The target was the C-type lectin domain of mouse regenerating islet-derived protein 3-gamma.

Target sequence: YGSYCYALFSVSKNWYDADMACQKRPSGHLVSVLSGAEASFLSSMIKSSGNSGQYVWIGLHDPTLGYEPNRGGWEWSNADVMNYINWETNPSSSSGNHCGTLSRASGFLKWRENYCNLELPYVCK

Starting minibinder sequence: DQVAEFLRSFRRVRDAARRTGRPQTLEFEYRAAGRTDLYMFYYAIQWALRRLAALGTGITVRGRIYFASGEIRDFAADNPRDFLRRMRQFPLDQ

A model of the two together, with the target as the first chain:
């Protein structure tokens, strides 16, 4: 999509290891989602993969661990500007869930906070 | 906790740099419980230092990391961008 090469990896990793694995690619990181069209493309790619899991890692995380107010710590691991917002459920600063996924419940279209240590499939950009 | 202490120090340095326009120093220590914990802190450092770099004020950064192995590493640089470069070369950019 666009000028980027996307890859879904079915081997489960925690968020940190997944992003580090993506970084082995040139300028690679976990995927950012910058528009509704990009969200739809990612949803279709994940659905066509036959993945039965409930969540897939994307590059969304809060490195401030909720200490920055108003969800102000949330960012893309590749540092893309976060102008497109698509939370399925707004993240809680006190939940302990500081990393983001695409949820099967939303058809892999919307973002859900999750524990960063969960081992999940992931998409690189 | 240690990330909260780091972020409080970051805010003090950020605010002083904004207020005065003068060089500042950010110092920190971190006791890493293991590899995943160190990665978590590394992303927190990146978040903070990118914001300090955007200020354009000279900010010296000094850090000491206590690894779970018992190893201790000191990092220092005259600006946030160089500090991040040095950290990437050591534990996380291997």
């Amino acid at each position: 999509y666009g000028s980027y090469c996307y890859a879904l990896f079915s081997v489960s990793k925690n968020w940190y290891d997944a992003d580090m694995a993506c970084q082995k690619r040139p300028s690679g990181h976990l995927v950012s989602v910058l528009s509704g069209a990009e969200a739809s493309f990612l949803s279709s790619m994940i659905k066509s993969s036959g993945n039965s899991g409930q969540y897939v890692w994307i590059g969304l995380h809060d490195p401030t661990l909720g200490y920055e107010p108003n969800r102000g710590g949330w960012e893309w691991s590749n540092a893309d500007v976060m102008n497109y917002i698509n939370w399925e459920t707004n993240p809680s600063s006190s939940s302990g869930n500081h990393c983001g996924t695409l949820s099967r419940a939303s058809g892999f279209l919307k973002w859900r906070e999750n524990y960063c240590n969960l081992e999940l499939p992931y998409v690189c950009k | 906790d240690q990330v909260a202490e780091f972020l409080r120090s970051f805010r003090r340095v950020r605010d002083a740099a904004r207020r005065t326009g003068r060089p500042q120093t950010l110092e920190f220590e971190y006791r890493a419980a293991g590899r995943t914990d160190l990665y978590m802190f590394y992303y927190a450092i990146q978040w903070a230092l990118r914001r300090l770099a955007a200020l354009g004020t000279g900010i010296t950064v000094r850090g000491r990391i206590y690894f779970a192995s018992g190893e201790i590493r000191d990092f220092a640089a005259d600006n946030p961008r160089d500090f991040l470069r040095r950290m990437r070369q050591f534990p996380l950019d291997q």

All structures and binding outcomes were computed from models of the complex, and none was measured.

## Round 1: Ala4 and Trp47

Mutating binder Ala4 to Arg and Trp47 to Arg was predicted to be neutral, so the starting design remained the template. Arg4 lay against target Tyr67, as alanine had. Arg47 kept the tryptophan's contacts with target Pro63, Thr64 and Glu75, lost Glu68 and Gly73, and added a salt bridge to Glu75. Binder Asp1 and Arg11 lost their hydrogen bonds to target Tyr67. The new charge pair may have offset these losses.

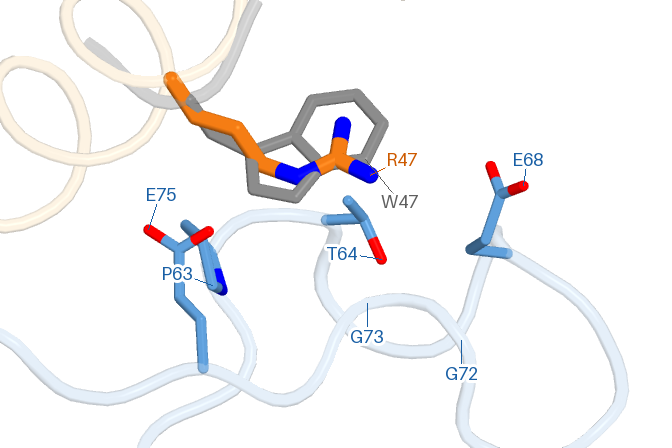
Trp47 to Arg near target Pro63, Thr64 and Glu75, with the old side chain in gray, the new one in orange and target residues in blue. Only one of the repeated predictions is pictured each time, with dashes for its possible hydrogen bonds; only those that persist from model to model count as bonds in the text.

## Round 2: Trp47

Predicted affinity fell when binder Trp47 was changed to Ile. The tryptophan, in helix 2, had spanned target loop residues Pro63, Thor64, Glu68, Gly73 and Glu75. The mutant could not be placed reliably, but isoleucine plausibly offered neither the breadth of an indole ring nor the compensating charge of arginine.

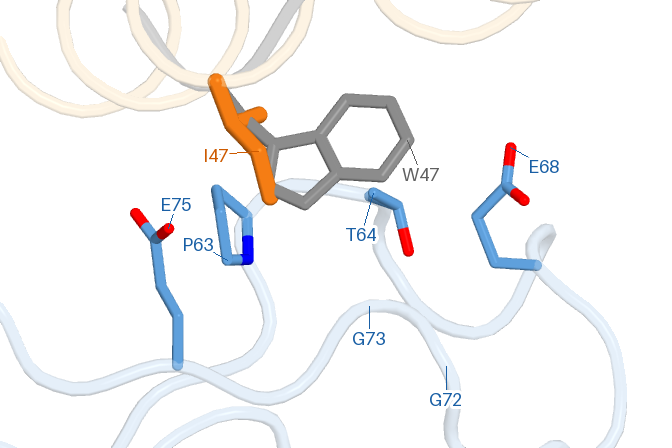
Trp47 to Ile, with target Pro63, Thor64, Glu68, Gly73 and Glu75.

## Round 3: Ala4 and Pro91

Binder Ala4 to Leu and Pro91 to Leu together gave a predicted gain and entered the template. Leu4, in helix 1, presented a larger nonpolar side chain to target Tyr67. Leu91, in helix 3, reached target Met20, where proline had made no stable contact. Added hydrophobic burial may have outweighed the loss of binder Arg11's hydrogen bond to the target Tyr67 backbone and binder Trp47's contact with target Gly73, although neither mutation was tested alone.

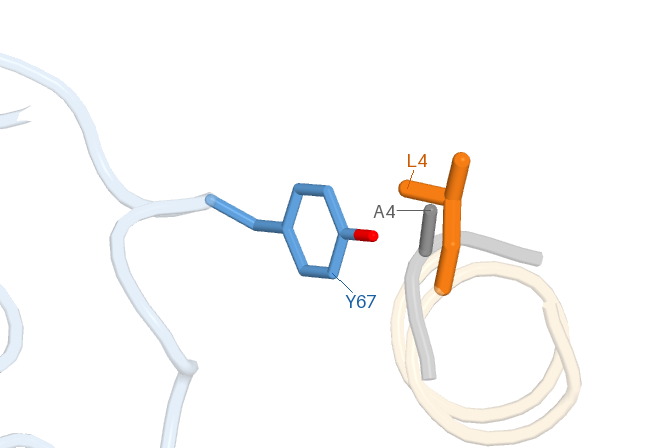
Ala4 to Leu beside target Tyr67.

## Round 4: Glu5

Shortening binder Glu5 to Asp left predicted affinity about the same, and the mutation was dropped. Neither side chain at this helix 1 position engaged the target consistently, and the negative charge was conserved.

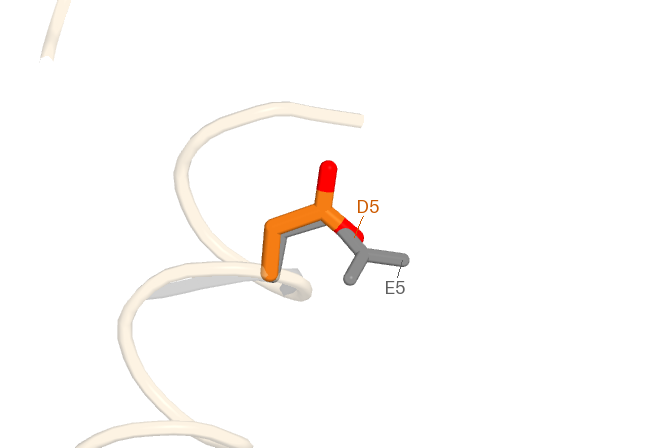
Glu5 to Asp, with no target residue close enough to be drawn.

## Round 5: Asp1

Binder Asp1 to Gln was predicted to be neutral and was not kept. Aspartate had rested against target Tyr67 and hydrogen-bonded to it, whereas glutamine only grazed it. Binder Leu91 also lost contact with target Met20, suggesting that neither interaction was essential.

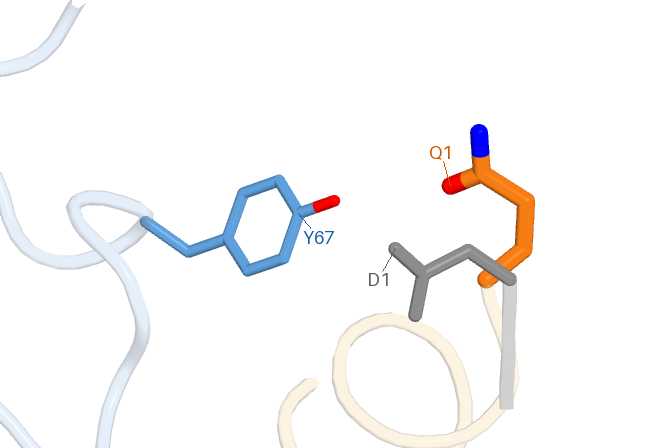
Asp1 to Gln beside target Tyr67.

## Round 6: Arg81 and Arg88

With Arg81 mutated to Glu and Arg88 to Gln, the design was expected to be a stronger binder and became the template. Both positions lay in helix 3. Residue 81 had no lasting target contact in either form, and Gln88 preserved arginine's hydrogen bond to target Gln23. The additions were in helix 2, where binder Trp47 regained target Gly73 and binder Arg50 hydrogen-bonded to the backbone of target Ser77. A small shift in the binder's seating could explain the gain, but it could not be assigned to either mutation.

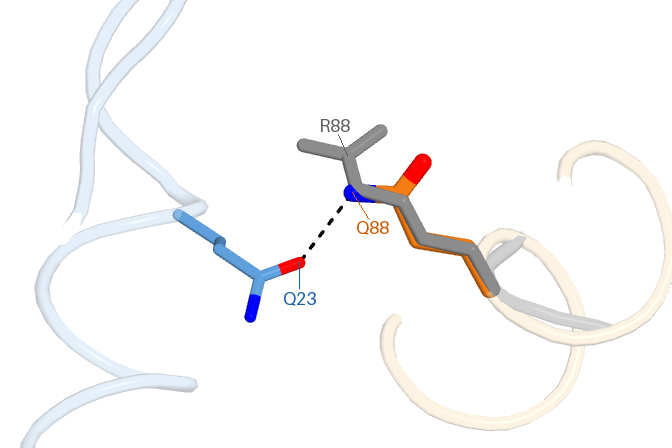
Arg88 to Gln beside target Gln23.

## Round 7: Gln88 and Leu92

A large predicted loss followed from binder Gln88 to Arg combined with Leu92 to Arg. Gln88 had hydrogen-bonded to target Gln23, and Leu92 had brushed target Met20, Gln23 and Lys24, but neither arginine held a contact. Binder Tyr39 and Tyr42 parted from target Tyr16 and Met20, respectively, and the bond to target Ser77 disappeared. Since earlier templates had accommodated Arg88, the cause may have been Arg92, or the paired positive charges near target Lys24.

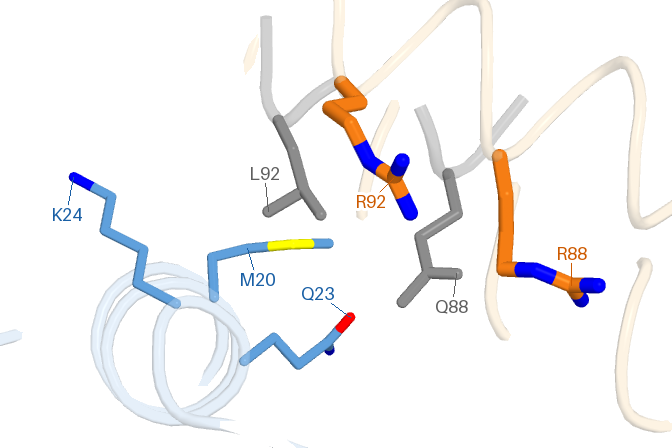
Gln88 to Arg and Leu92 to Arg, with target Met20, Gln23 and Lys24.

## Round 8: Ala44 and Arg51

Changing Ala44 to Trp and Arg51 to Gln in helix 2 made the design much less likely to bind, by the model. Alanine had scarcely reached target Pro63, while tryptophan met Pro63, Thor64, Leu65 and Tyr67. However, binder Asp1 and Val3 lost their hold on target Tyr67 and Leu65, and Gln51 gave up the salt bridge to target Glu75. The new ring may have crowded out the binder's N-terminus, an effect that could not be separated from the lost charge pair.

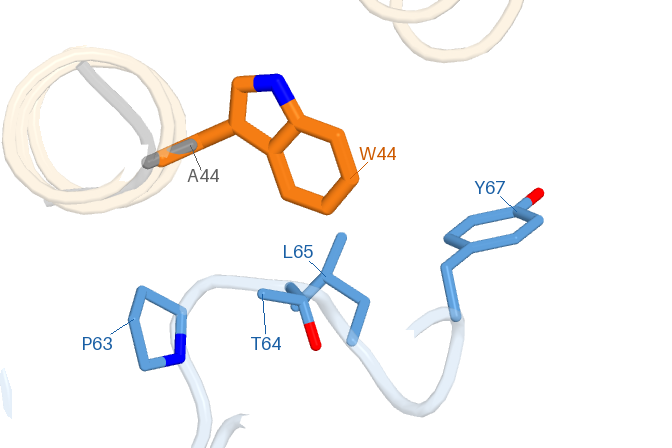
Ala44 to Trp, with target Pro63, Thor64, Leu65 and Tyr67.

## Round 9: Tyr39

Binder Tyr39 to Leu was predicted to be beneficial and was carried forward. Both side chains at this helix 2 position sat against target Tyr16 and Met20, so the contacts alone did not explain the gain. Leucine may have fitted this nonpolar patch more comfortably, and it generally favors helices more than tyrosine does.

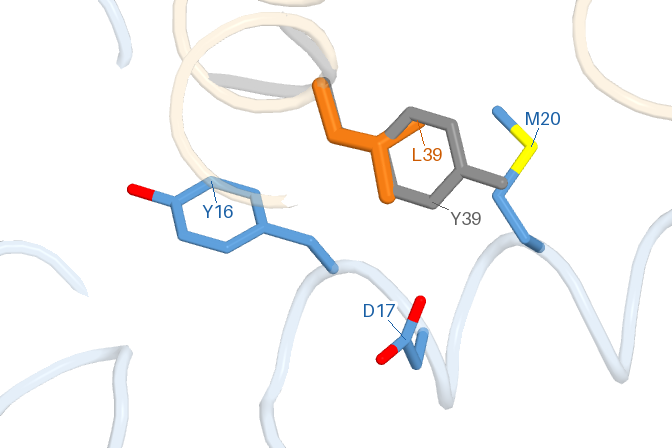
Tyr39 to Leu, with target Tyr16, Asp17 and Met20.

## Round 10: Met40 and Arg50

When binder Met40 was mutated to Arg and Arg50 to Phe, predicted affinity fell sharply. Arg40 still touched target Tyr16 and Leu65, but put a charge between largely nonpolar groups. Phe50 retained nothing of arginine's salt bridge to target Glu75, hydrogen bond to the Ser77 backbone or contact with Ala79. Binder Trp47 also lost its packing and backbone hydrogen bond with target Gly73. Either helix 2 mutation could have been costly.

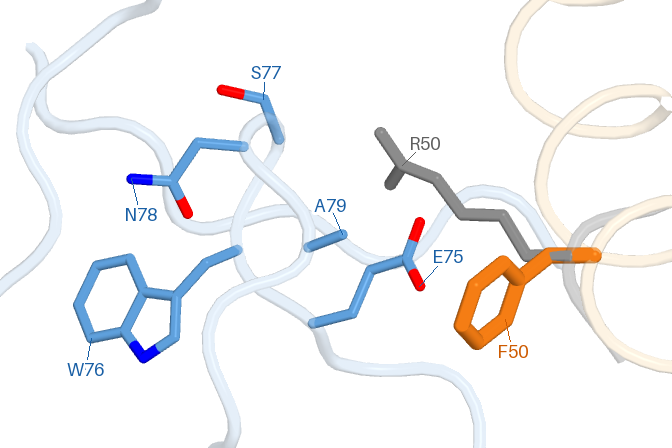
Arg50 to Phe, with target Glu75, Ser77 and Ala79.

## Round 11: Asp1 and Leu7

Binder Asp1 to Ser with Leu7 to Tyr brought no clear predicted change, and the template stood. Ser1 preserved the hydrogen bond to target Tyr67. In helix 1, Leu7 had contacted target Thr64 and Tyr67; tyrosine exchanged Thr64 for Glu68, to which it hydrogen-bonded. Binder Val3 gained target Tyr67, but binder Arg11 lost its salt bridge to target Glu68, and binder Leu91 left target Met20. One polar partner for Glu68 seemed simply to have replaced another.

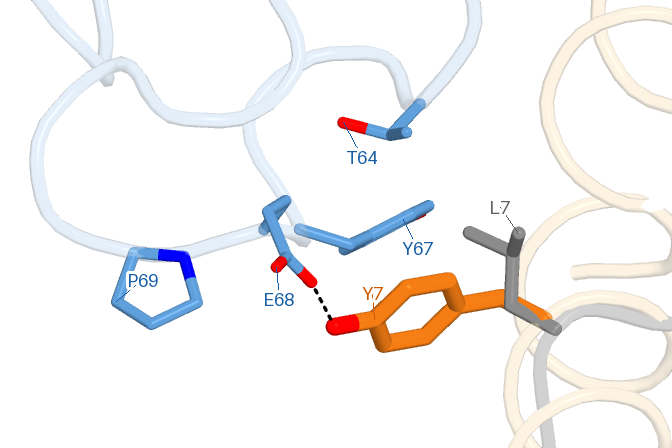
Leu7 to Tyr, with target Thr64, Tyr67, Glu68 and Pro69.

## Round 12: Leu92

Replacing Leu92 with Phe gave a design expected to be a weaker binder. The ring kept leucine's contact with target Gln23 and added Met20. Elsewhere, however, binder Trp47 disengaged from target Gly73, and binder Arg50 from target Ser77. Extra bulk on helix 3 may have tilted helix 2 away from these loop residues.

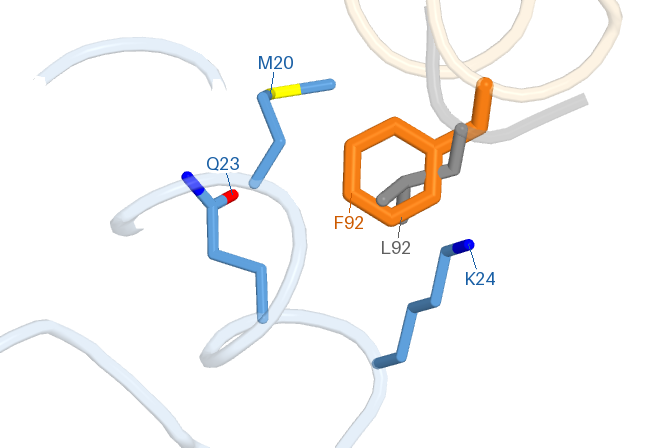
Leu92 to Phe, with target Met20, Gln23 and Lys24.

## Round 13: Leu4 and Arg51

The combination of binder Leu4 to Arg and Arg51 to His was predicted to be deleterious. Arg4 stayed against target Tyr67, but His51 made no salt bridge to target Glu75, and binder Trp47 again lost target Gly73. Together with round 8, this suggested a need for a long, positive side chain at position 51, though a second mutation accompanied it both times.

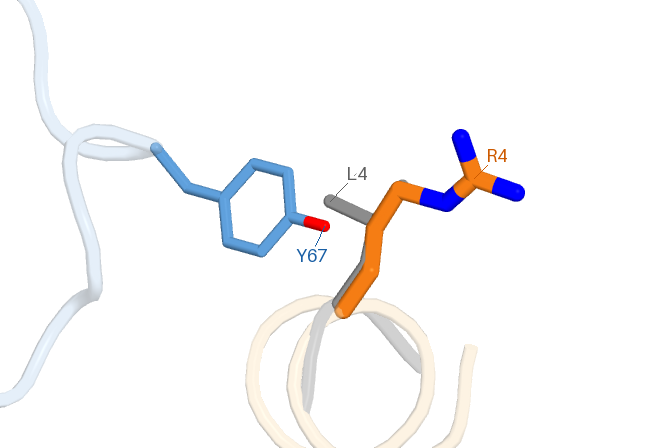
Leu4 to Arg beside target Tyr67.

## Round 14: Leu7 and Arg86

Pairing binder Leu7 to Tyr with Arg86 to Asp left predicted affinity essentially unchanged, and neither was adopted. Tyr7 again hydrogen-bonded to target Glu68 and binder Val3 reached target Tyr67, while the binder lost its Arg11 salt bridge and Leu91 contact. Position 86, in helix 3, had no persistent target partner with either charge.

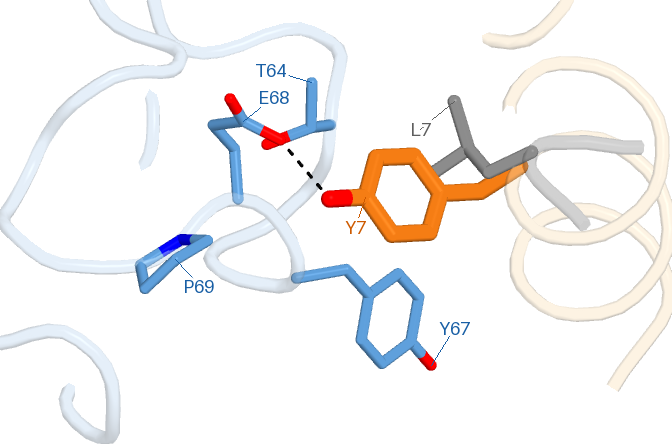
Leu7 to Tyr among target Thr64, Tyr67, Glu68 and Pro69.

## Round 15: Leu7 and Ser9

With Leu7 changed to Tyr and Ser9 to Thr, the design was about as likely to bind, by the model, and the template was retained. Neither serine nor threonine engaged the target steadily. Tyr7 repeated its bond to target Glu68, with the same losses at binder Arg11 and Leu91. Similar results alongside three different mutations suggested that the tyrosine itself was an even trade.

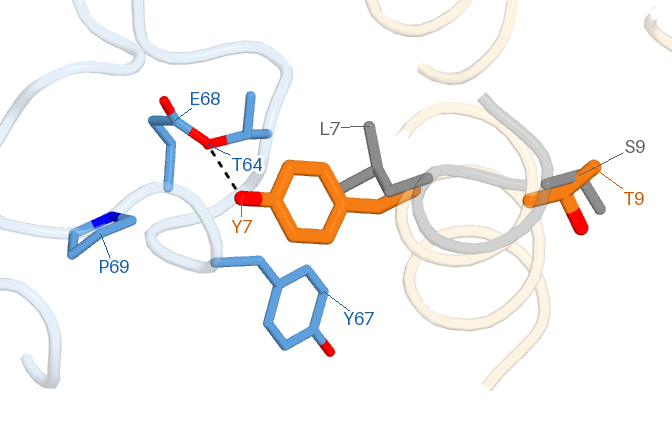
Leu7 to Tyr and Ser9 to Thr, with target Thr64, Tyr67 and Glu68.

## Round 16: Leu39 and Tyr66

Reverting binder Leu39 to Tyr while changing Tyr66 to His produced a predicted loss. Position 39 contacted target Tyr16 and Met20 as before, and position 66, in strand 2, made no stable target contact in either form. The result agreed with the preference for leucine in round 9, although His66 might also have affected the binder's fold.

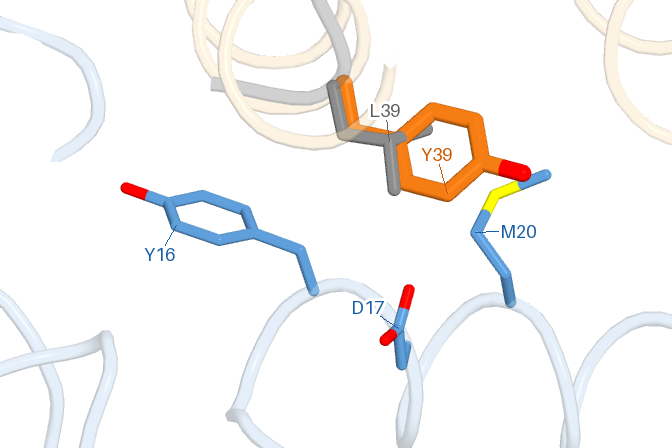
Leu39 to Tyr, with target Tyr16, Asp17 and Met20.

## Round 17: Arg86

On its own, binder Arg86 to Asp was predicted to be neutral and was set aside. As in round 14, neither residue held a target contact, which probably explained why the charge reversal was tolerated.

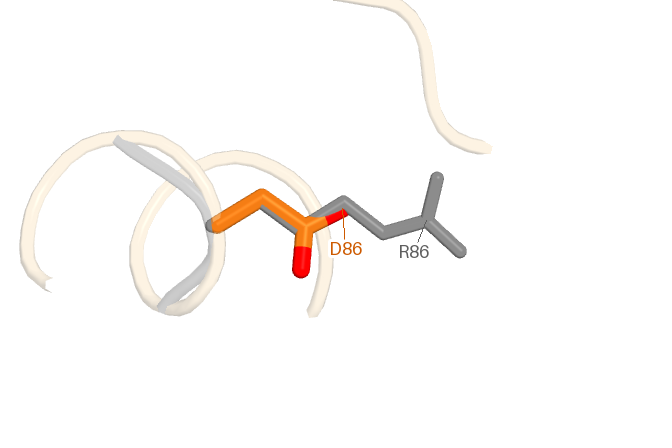
Arg86 to Asp, with no target residue near enough to be shown.

## Round 18: Tyr43 and Gln88

Mutating Tyr43 to Pro and Gln88 to His yielded what was expected to be a far weaker binder. Tyr43 had nestled against target Trp15, Tyr16, Asp19, Met20 and His61, hydrogen-bonding to Asp19 and Gln23, and binder Gln88 had also bonded to Gln23. No reliable arrangement of the mutant complex emerged. Proline was the likelier cause, since it removed the ring and hydroxyl and would tend to break helix 2, but its effect was not isolated.

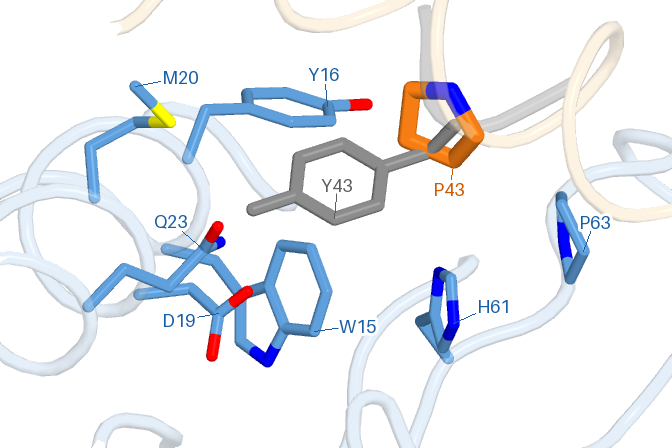
Tyr43 to Pro, with target Trp15, Tyr16, Asp19, Met20, Gln23 and His61.

## The resulting design and the target's preferences

The best design was the template established in round 9. It carried Ala4 to Leu, Tyr39 to Leu, Arg81 to Glu, Arg88 to Gln and Pro91 to Leu. Its interface was modelled with confidence, and it was expected to be a much stronger binder than the starting design.

Final sequence: DQVLEFLRSFRRVRDAARRTGRPQTLEFEYRAAGRTDLLMFYYAIQWALRRLAALGTGITVRGRIYFASGEIRDFAADNPEDFLRRMQQFLLDQ

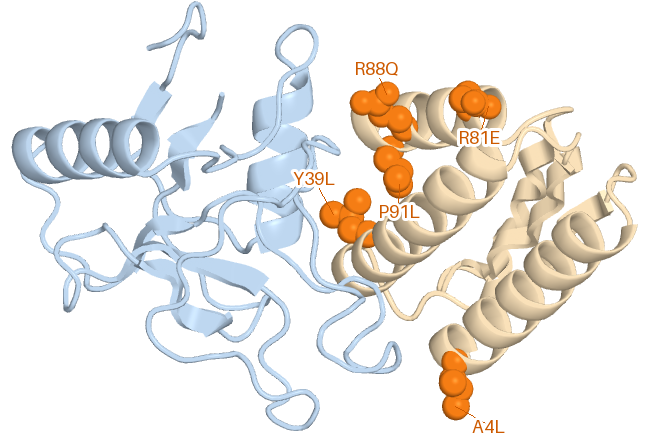
The final complex, with the target in pale blue, the binder in pale orange and side chains that differ from the start as orange spheres.

The predictions favored an interface centered on two aromatic residues of binder helix 2: Tyr43, combining ring packing with hydrogen bonds to target Asp19 and Gln23, and Trp47, covering the target loop around Pro63 and Gly73. Beside them, nonpolar Leu39 and Met40 suited target Tyr16, Met20 and Leu65. Binder arginines matched the acidic surface, with Arg50 and Arg51 on target Glu75 and Arg35, which was never varied, on target Asp17.

On the flanks, the models favored nonpolar side chains at binder positions 4 and 7 against target Tyr67, with tyrosine tolerated at 7. In helix 3, uncharged Gln88, Leu91 and Leu92 suited target Met20 and Gln23, while binder positions 1, 5, 9 and 86 accepted the substitutions tried.

Single mutations argued against isoleucine at binder position 47 and the bulkier aromatics tried at 39 and 92. Paired mutations, with less certain attribution, argued against proline at 43, tryptophan at 44, arginine at 40 or 92, and removing either arginine that faced target Glu75. Predicted affinity tended to fall when a larger side chain gained local contacts at the expense of established ones elsewhere.